# Side-chain replacements in an antibody Fv against a class I adenylate-forming enzyme

The target was a class I adenylate-forming enzyme family protein from Pseudomonadota, possibly a single domain of it.

Target sequence: MDANGLLHLRDRTSDMIISGGYNVYPREVEDALITHPAVLEVAVVGLPDDKWVEAVTAVVVLRAGQAATDVELIAHVAAGIASYKKPHRIVFAEAIPKTAVGKLDRKRLKAQLLV

Starting Fv, numbered sequentially along each chain: VH: QVQLVQSGAEVKKPGSSVKVSCKASGYNLKFSSTHWVRQAPGQGLEWIGYIFPLVDTTEYNQKFKDKATITADESTNTAYMELSSLRSEDTAVYYCARRLQALDYWGQGTLVTVSS VL: DIQMTQSPSTLSASVGDRVTITCSASSSKVTVHWYQQKPGKAPKLLIYTASNLQSGVPARFSGSGSGTEFTLTISSLQPDDFATYYCHQDDYLPYTFGQGTKVEVK

Modelled complex:
Amino acid sequence: MDANGLLHLRDRTSDMIISGGYNVYPREVEDALITHPAVLEVAVVGLPDDKWVEAVTAVVVLRAGQAATDVELIAHVAAGIASYKKPHRIVFAEAIPKTAVGKLDRKRLKAQLLV
Amino acid sequence: QVQLVQSGAEVKKPGSSVKVSCKASGYNLKFSSTHWVRQAPGQGLEWIGYIFPLVDTTEYNQKFKDKATITADESTNTAYMELSSLRSEDTAVYYCARRLQALDYWGQGTLVTVSS
Amino acid sequence: DIQMTQSPSTLSASVGDRVTITCSASSSKVTVHWYQQKPGKAPKLLIYTASNLQSGVPARFSGSGSGTEFTLTISSLQPDDFATYYCHQDDYLPYTFGQGTKVEVK
Repeated sequence: MDANGLLHLRDRTSDMIISGGYNVYPREVEDALITHPAVLEVAVVGLPDDKWVEAVTAVVVLRAGQAATDVELIAHVAAGIASYKKPHRIVFAEAIPKTAVGKLDRKRLKAQLLV
Repeated sequence: QVQLVQSGAEVKKPGSSVKVSCKASGYNLKFSSTHWVRQAPGQGLEWIGYIFPLVDTTEYNQKFKDKATITADESTNTAYMELSSLRSEDTAVYYCARRLQALDYWGQGTLVTVSS
Repeated sequence: DIQMTQSPSTLSASVGDRVTITCSASSSKVTVHWYQQKPGKAPKLLIYTASNLQSGVPARFSGSGSGTEFTLTISSLQPDDFATYYCHQDDYLPYTFGQGTKVEVK
């Protein structure tokens, strides 16, 4: 840790979603969703919302030959971590955009969801 | 209710072009690929290509790469396929279909008739 | 290109019969989807990923197989099942359909 270790930790909160007065970390919601056997990939973003300030939105790719409803996946998160961290919405996608190095591209995904 | 509604039947002369529309409702077409499939009279199904807007990908069957152009307008939730340099053998019903794991929803089809 | 070959091309059957249609891939392991088409209508998905019944499809339809060999079975044919059936692979470009199997009244 350098002399500016606290500044390094603050940079890590840039992805945080503020929803209904709570801090929701996309990675925690993603980690909960990926434990569901039907989920292949997931990316969680916050989108502007009149009620919540930011709505927790999960974009989900299902494994081939698997099925799950949005209600089922939302309940899975609520049971696994906390009800206030559950996604407000599930968007099913065939694939999620990747960066040049093959990582999930949440910035591009969020931009695509805003239009 | 997921639905794909295609534009109406077309009668075209050889050498002209046609643009078939496929309007999606009940889902956002951006998050899945939209496929085009043709069926000549009395024949089977033949895959033409797809567009997947979220990942900026368009793929074609090489047989149709100089015949078909597939596009999408995300603001109207509509996919398009344009067929150029029409010939009588392009006479067929053209379908659009959504894919998540398979082609689970299909448009009603658009008959394109090419005759002199 | 992967050719998908269906057998038989035409099948005559009566209501109540067990109907079996096969689909073979020419060169590579694939995953297969099955579609039903009636005259003048768009194809309808029946079975996805070899064996999974699409929502709203009657339980008399089933699919099996893996690798290069796949089967669609109708356990007890109903009047609504006289149609043409297609298998489809979407693992390797270009994606390809079988030539179709017409199930017609005996």

All structures were computer models, and the effects on binding were predicted from them rather than measured.

## Light Y48F

Binding by the light Y48F variant was predicted to resemble that of the parent sequence. Framework residue Tyr48 lay against Gly65 in a target loop, and phenylalanine did the same. The two differ only by a hydroxyl group, which apparently contributed little. Tyrosine was retained.

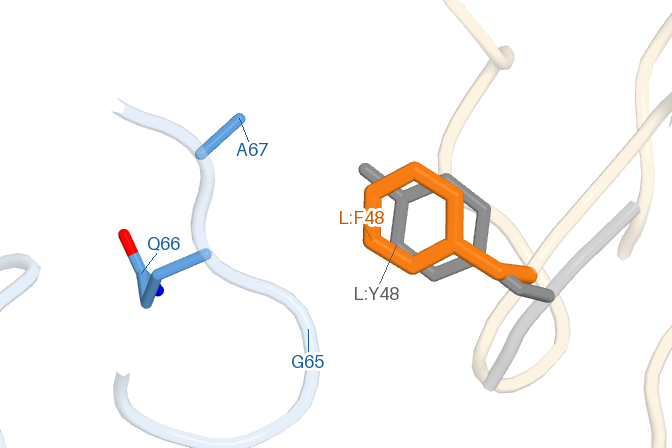
Light Y48F beside target Gly65, Gln66 and Ala67, with the old side chain in gray, the new one in orange and target residues in blue. Here and below, any dashes link polar atoms that lie close in one sampled model; the text goes by what most predictions agree on, which may be fewer bonds.

## Heavy V55T and Q101N

Together, heavy V55T and Q101N brought a large predicted regression from the parent sequence. Val55 in CDR-H2 had rested on target Pro97, while Gln101 in CDR-H3 had hydrogen-bonded to the backbone of target Gly65 and Gln66. The variant could not be placed reliably on the target. Threonine puts a hydroxyl into a nonpolar contact, and asparagine shortens the reach of the amide, so either could have been responsible. Neither was kept.

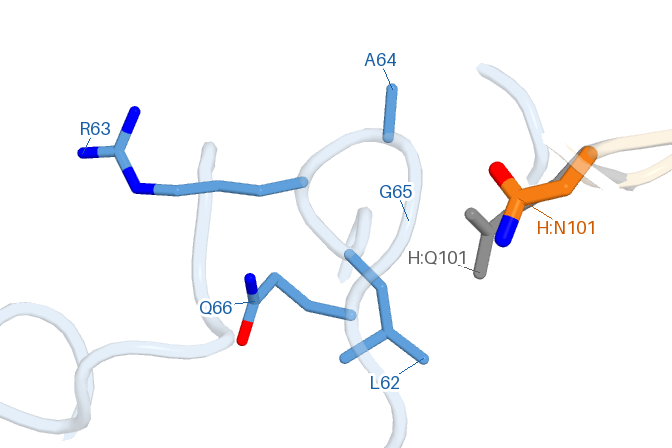
Heavy Q101N, overlaid on the parent pose, near target Leu62 through Gln66.

## Heavy F31G and light Y48S

With heavy F31G and light Y48S, computed affinity fell far below that of the parent sequence. Phe31 in CDR-H1 had covered a hydrophobic patch formed by target strand residues Val91 and Ala93 and helix residue Leu113, and its backbone had hydrogen-bonded to that of target Glu94. Light Tyr48 had contacted target Gly65. No dependable complex emerged without these rings. Glycine would leave the patch uncovered and loosen the loop, although its effect could not be separated from that of the serine. Both were discarded.

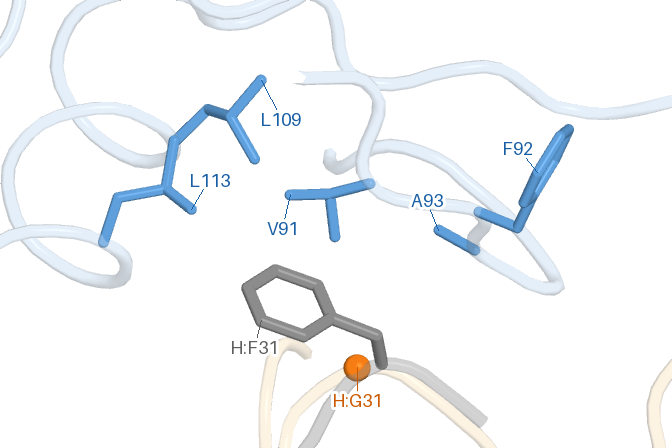
Heavy F31G, overlaid on the parent pose, near target Val91, Phe92, Ala93, Leu109 and Leu113.

## Heavy R99S

Heavy R99S probably impaired binding severely, according to the model, and was rejected. Arg99 in CDR-H3 had lain against target Glu94 and formed a salt bridge with it. Serine is short and uncharged, and the variant had no well-defined binding position. This suggested that the acidic loop residue needed a positive partner long enough to reach it.

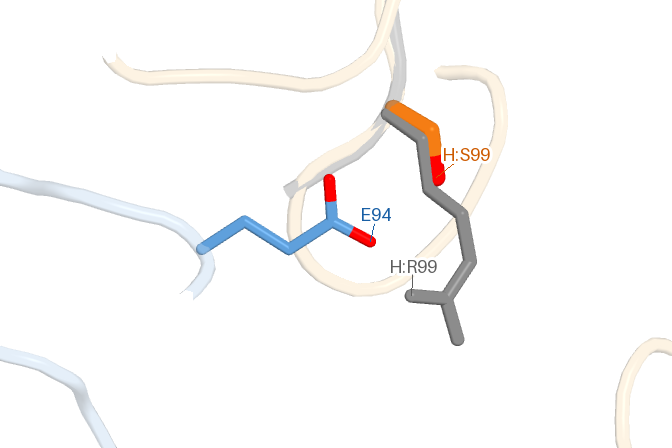
Heavy R99S, overlaid on the parent pose, with target Glu94.

## Heavy V55A

Predicted binding by the heavy V55A variant trailed far behind that of the parent sequence. Alanine lacks the methyl groups with which valine had met the ring of target Pro97, and the placement of the Fv became uncertain. Because this replacement stood alone, it showed how sensitive the position was, plausibly because the contact required a close nonpolar fit. Valine stayed.

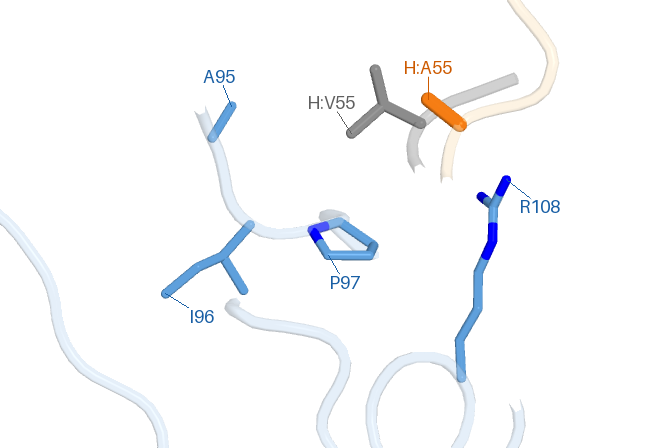
Heavy V55A, overlaid on the parent pose, near target Ala95, Ile96, Pro97 and Arg108.

## Heavy D56R

Heavy D56R marked a steep predicted decline from the parent sequence and was dropped. Asp56 in CDR-H2 had only grazed Arg108 on the target helix, yet the variant yielded no trustworthy complex. Charges act beyond direct contact, so the new arginine may have been repelled by the target's arginine.

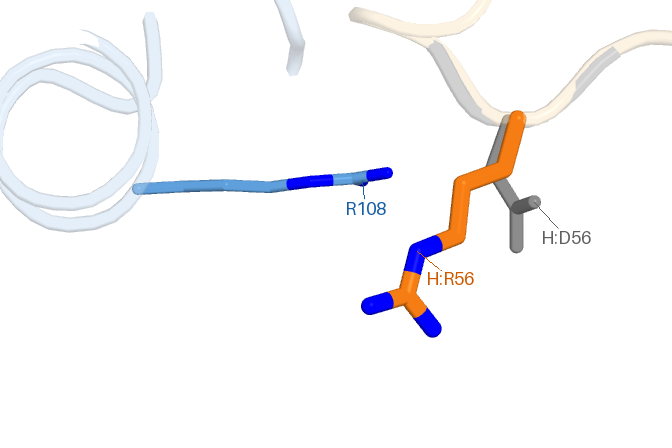
Heavy D56R, overlaid on the parent pose, with target Arg108.

## Heavy R99N and light T49L

Modelled affinity decreased sharply with heavy R99N and light T49L, and neither was retained. Heavy Arg99 had paired with target Glu94, and Thr49 in CDR-L2 had sat against target Ala64 and Gly65. The variant's position was unresolved. Asparagine, like serine, cannot form a salt bridge, which could account for the result. The separate effect of the bulkier leucine remained unknown.

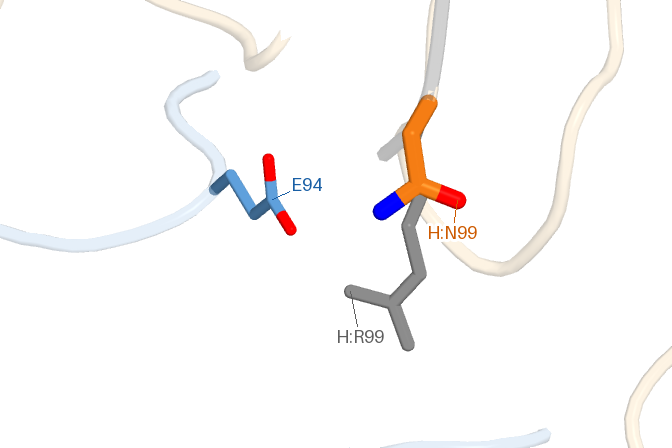
Heavy R99N, overlaid on the parent pose, with target Glu94.

## Heavy F52I

The model indicated that heavy F52I probably weakened binding greatly. Phe52 in CDR-H2 had lain across target Glu94 and Ala95, whereas the isoleucine variant found no convincing placement. Isoleucine is also hydrophobic, but its branched shape may have been a poor substitute for a flat ring against this loop. Phenylalanine was kept.

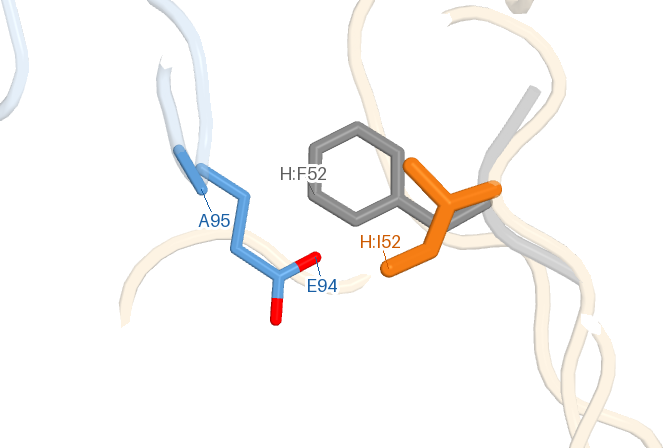
Heavy F52I, overlaid on the parent pose, near target Glu94 and Ala95.

## Heavy P53L

Binding by the heavy P53L variant was predicted to surpass that of the parent sequence. Neither proline nor leucine at this CDR-H2 position touched the target consistently, but the backbone of neighboring heavy Leu54 gained a hydrogen bond to target Arg108. Proline restricts backbone geometry, and its removal may have let the loop settle against the helix. This variant became the parent sequence.

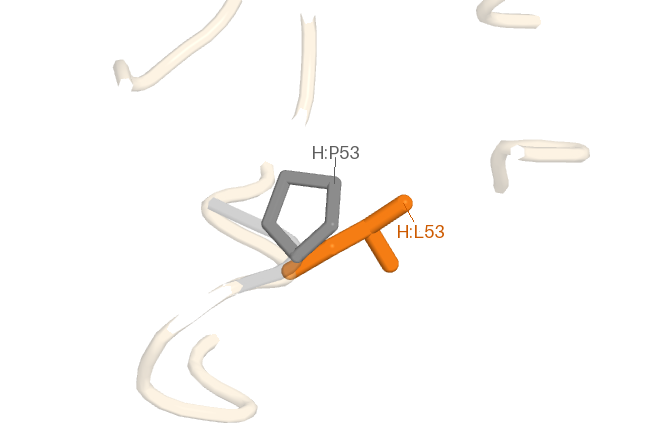
Heavy P53L, with no target residue close enough to be drawn.

## Heavy F52W

Heavy F52W was a major predicted step back from the new parent sequence and was discarded. The phenylalanine contact with target Glu94 and Ala95 gave way to an uncertain complex. Tryptophan preserves aromatic character but is larger. Taken with F52I, the result suggested that both the size and the shape of phenylalanine mattered.

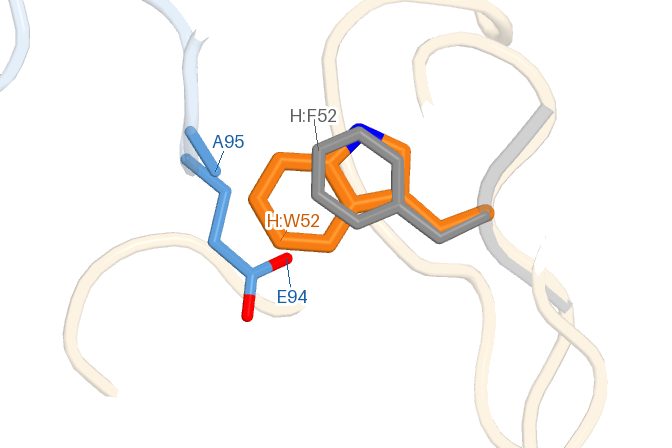
Heavy F52W, overlaid on the parent pose, near target Glu94 and Ala95.

## Heavy A102Y

With heavy A102Y, computed affinity increased relative to the parent sequence, and the replacement was carried forward. Neither residue at this CDR-H3 position made a persistent target contact in this comparison. Instead, heavy Gln101 exchanged its hydrogen bond to the backbone of target Gly65 for one to that of Arg63. Heavy Arg99 lost its packing against target Glu94, though not its salt bridge, and light Asn52 lost its packing against target Gly65. Tyrosine may have repositioned the loop, but these mixed changes did not clearly explain the gain.

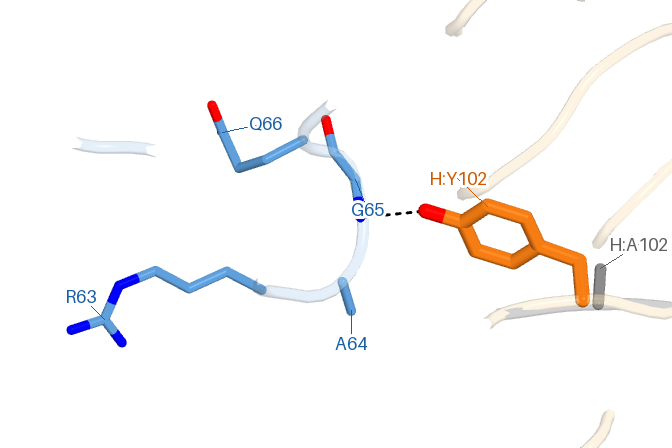
Heavy A102Y near target Arg63, Ala64, Gly65 and Gln66.

## Light Y48N

Light Y48N probably improved binding, as modelled, and entered the parent sequence. Tyrosine had pressed against target Gly65, whereas asparagine only brushed it. Meanwhile, Asn52 in CDR-L2 gained a hydrogen bond to the Gly65 backbone. Removing the ring may have given this polar neighbor access, something the equally bulky phenylalanine would not have done. The ring's dispensability also pointed toward F31G in the earlier pairing with Y48S, although serine was never tested alone.

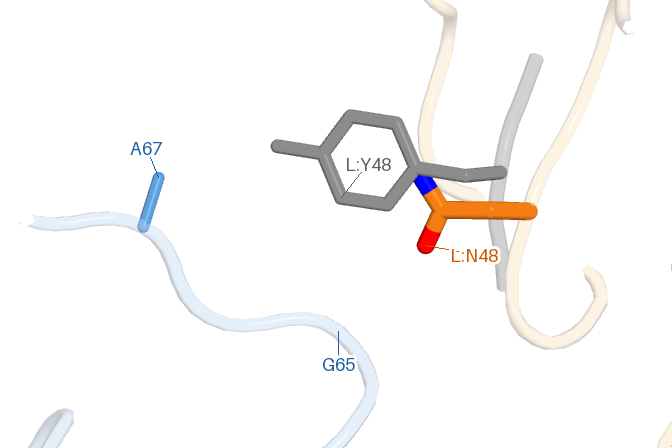
Light Y48N near target Gly65 and Ala67.

## Heavy D56G and L100G

Binding by the variant carrying heavy D56G and L100G was predicted to trail that of the parent sequence. The Fv adopted a different pose. Where heavy Asp56 had been marginally in contact with target Arg108, the glycine backbone hydrogen-bonded to Arg108 and Gln112. In CDR-H3, Leu100 had by now been resting on target Phe92 and Ala93, but glycine scarcely reached Phe92. Lost hydrophobic contact and added flexibility may have outweighed the new bonds, though neither replacement was isolated. Both were rejected.

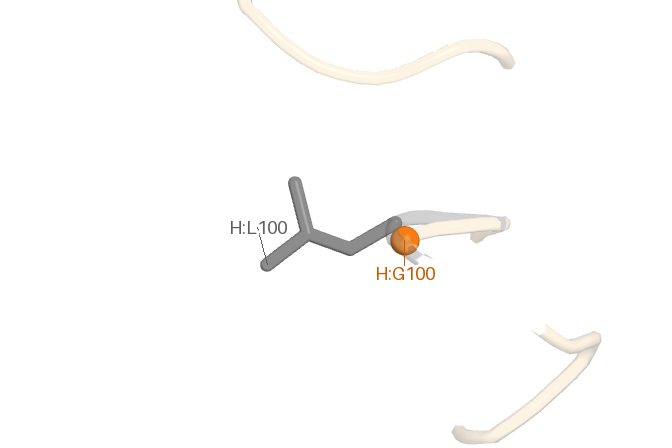
Heavy L100G, with the parent overlaid on the new pose and no target residue close enough to be drawn.

## Heavy F31L and light L93D

Heavy F31L with light L93D gave a predicted improvement on the parent sequence, and both were adopted. Heavy Leu31 preserved the contacts with target Val91 and Ala93 and the backbone hydrogen bond to Glu94, giving up only Leu113. Position 93 in CDR-L3 had no lasting target contact before or after. Leucine thus appeared sufficient for the hydrophobic patch, but the contacts did not explain the gain, and neither replacement could be credited alone.

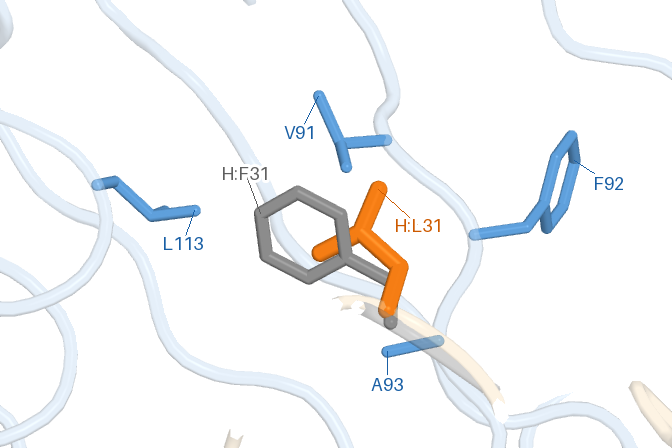
Heavy F31L near target Val91, Phe92, Ala93 and Leu113.

## Heavy V55L

Predicted affinity dropped greatly with heavy V55L, which was not kept. Leucine still met target Pro97 and also reached Val59, but the Fv shifted. Heavy Leu31 lost target Val91 and picked up Arg89, while heavy His35 and Tyr50 gained contacts with target Glu94. Heavy Lys30 lost both packing and a hydrogen bond with target Gln112. With smaller, more polar and larger residues all appearing in poorer variants, valine seemed to act as a closely fitted spacer.

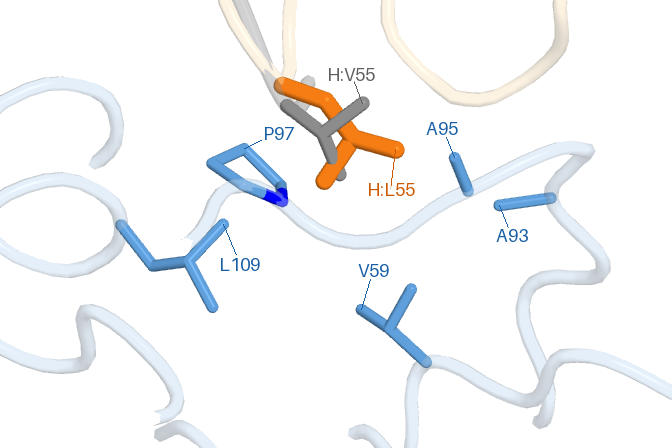
Heavy V55L, with the parent overlaid on the new pose, near target Val59, Ala93, Ala95, Pro97 and Leu109.

## Heavy L31I

Heavy L31I probably harmed binding substantially, by the model's estimate, and leucine was retained. Isoleucine kept the backbone hydrogen bond to target Glu94 but lost the packing on Val91 and Ala93. Heavy Gln101 also lost contact with target Leu62. Unlike leucine and phenylalanine, isoleucine branches next to the backbone, which may have kept its bulk from reaching the patch.

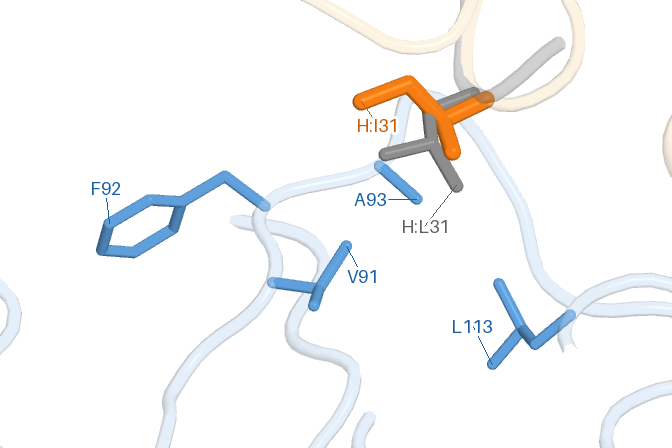
Heavy L31I near target Val91, Phe92, Ala93 and Leu113.

## The resulting design

The best design carried heavy F31L, P53L and A102Y with light Y48N and L93D. It was predicted to bind far better than the starting Fv, with a confidently modelled interface.

Final sequence: VH: QVQLVQSGAEVKKPGSSVKVSCKASGYNLKLSSTHWVRQAPGQGLEWIGYIFLLVDTTEYNQKFKDKATITADESTNTAYMELSSLRSEDTAVYYCARRLQYLDYWGQGTLVTVSS VL: DIQMTQSPSTLSASVGDRVTITCSASSSKVTVHWYQQKPGKAPKLLINTASNLQSGVPARFSGSGSGTEFTLTISSLQPDDFATYYCHQDDYDPYTFGQGTKVEVK

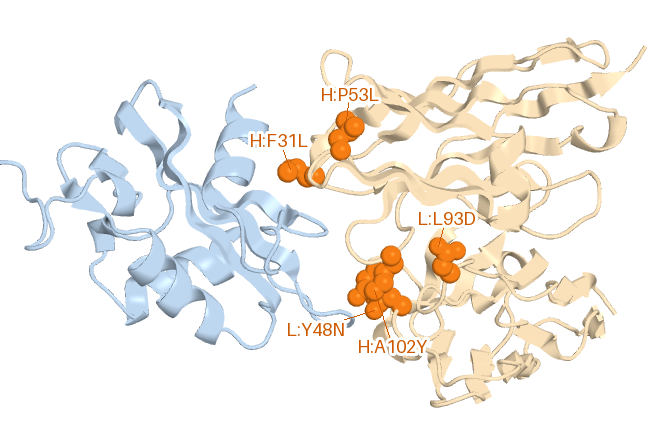
The final complex, with the target in pale blue, the binder in pale orange and side chains that differ from the start as orange spheres.

## What the predictions favored

Target Glu94 was central to the modelled interface. It formed a salt bridge with heavy Arg99, hydrogen-bonded to heavy Ser33 and the backbone of heavy Leu31, and lay against heavy Phe52. The predictions favored a long, positive side chain at 99 and specifically phenylalanine at 52.

Nearby nonpolar surfaces called for well-fitted hydrophobic residues: leucine or phenylalanine at heavy 31 against target Val91 and Ala93, leucine at heavy 100 against Phe92 and Ala93, and valine at heavy 55 against Pro97. Heavy Leu54 spanned target Pro97, Leu109 and Gln112, and heavy Lys30 hydrogen-bonded to Gln112, although neither binder position was varied.

The target loop from Arg63 to Gln66 suited polar partners for its backbone. In the final model these were heavy Gln101 and Tyr102 and light Thr49 and Asn52. Asparagine was favored over a ring at light 48, and leucine over proline at heavy 53, both apparently through effects on neighbors.

The predictions argued against removing the charge at heavy 99, placing a positive charge at heavy 56 near target Arg108, resizing heavy 52 or 55, and putting isoleucine at heavy 31. Stripping heavy 31 or 100 to glycine also looked unfavorable, though each was tested only alongside another replacement.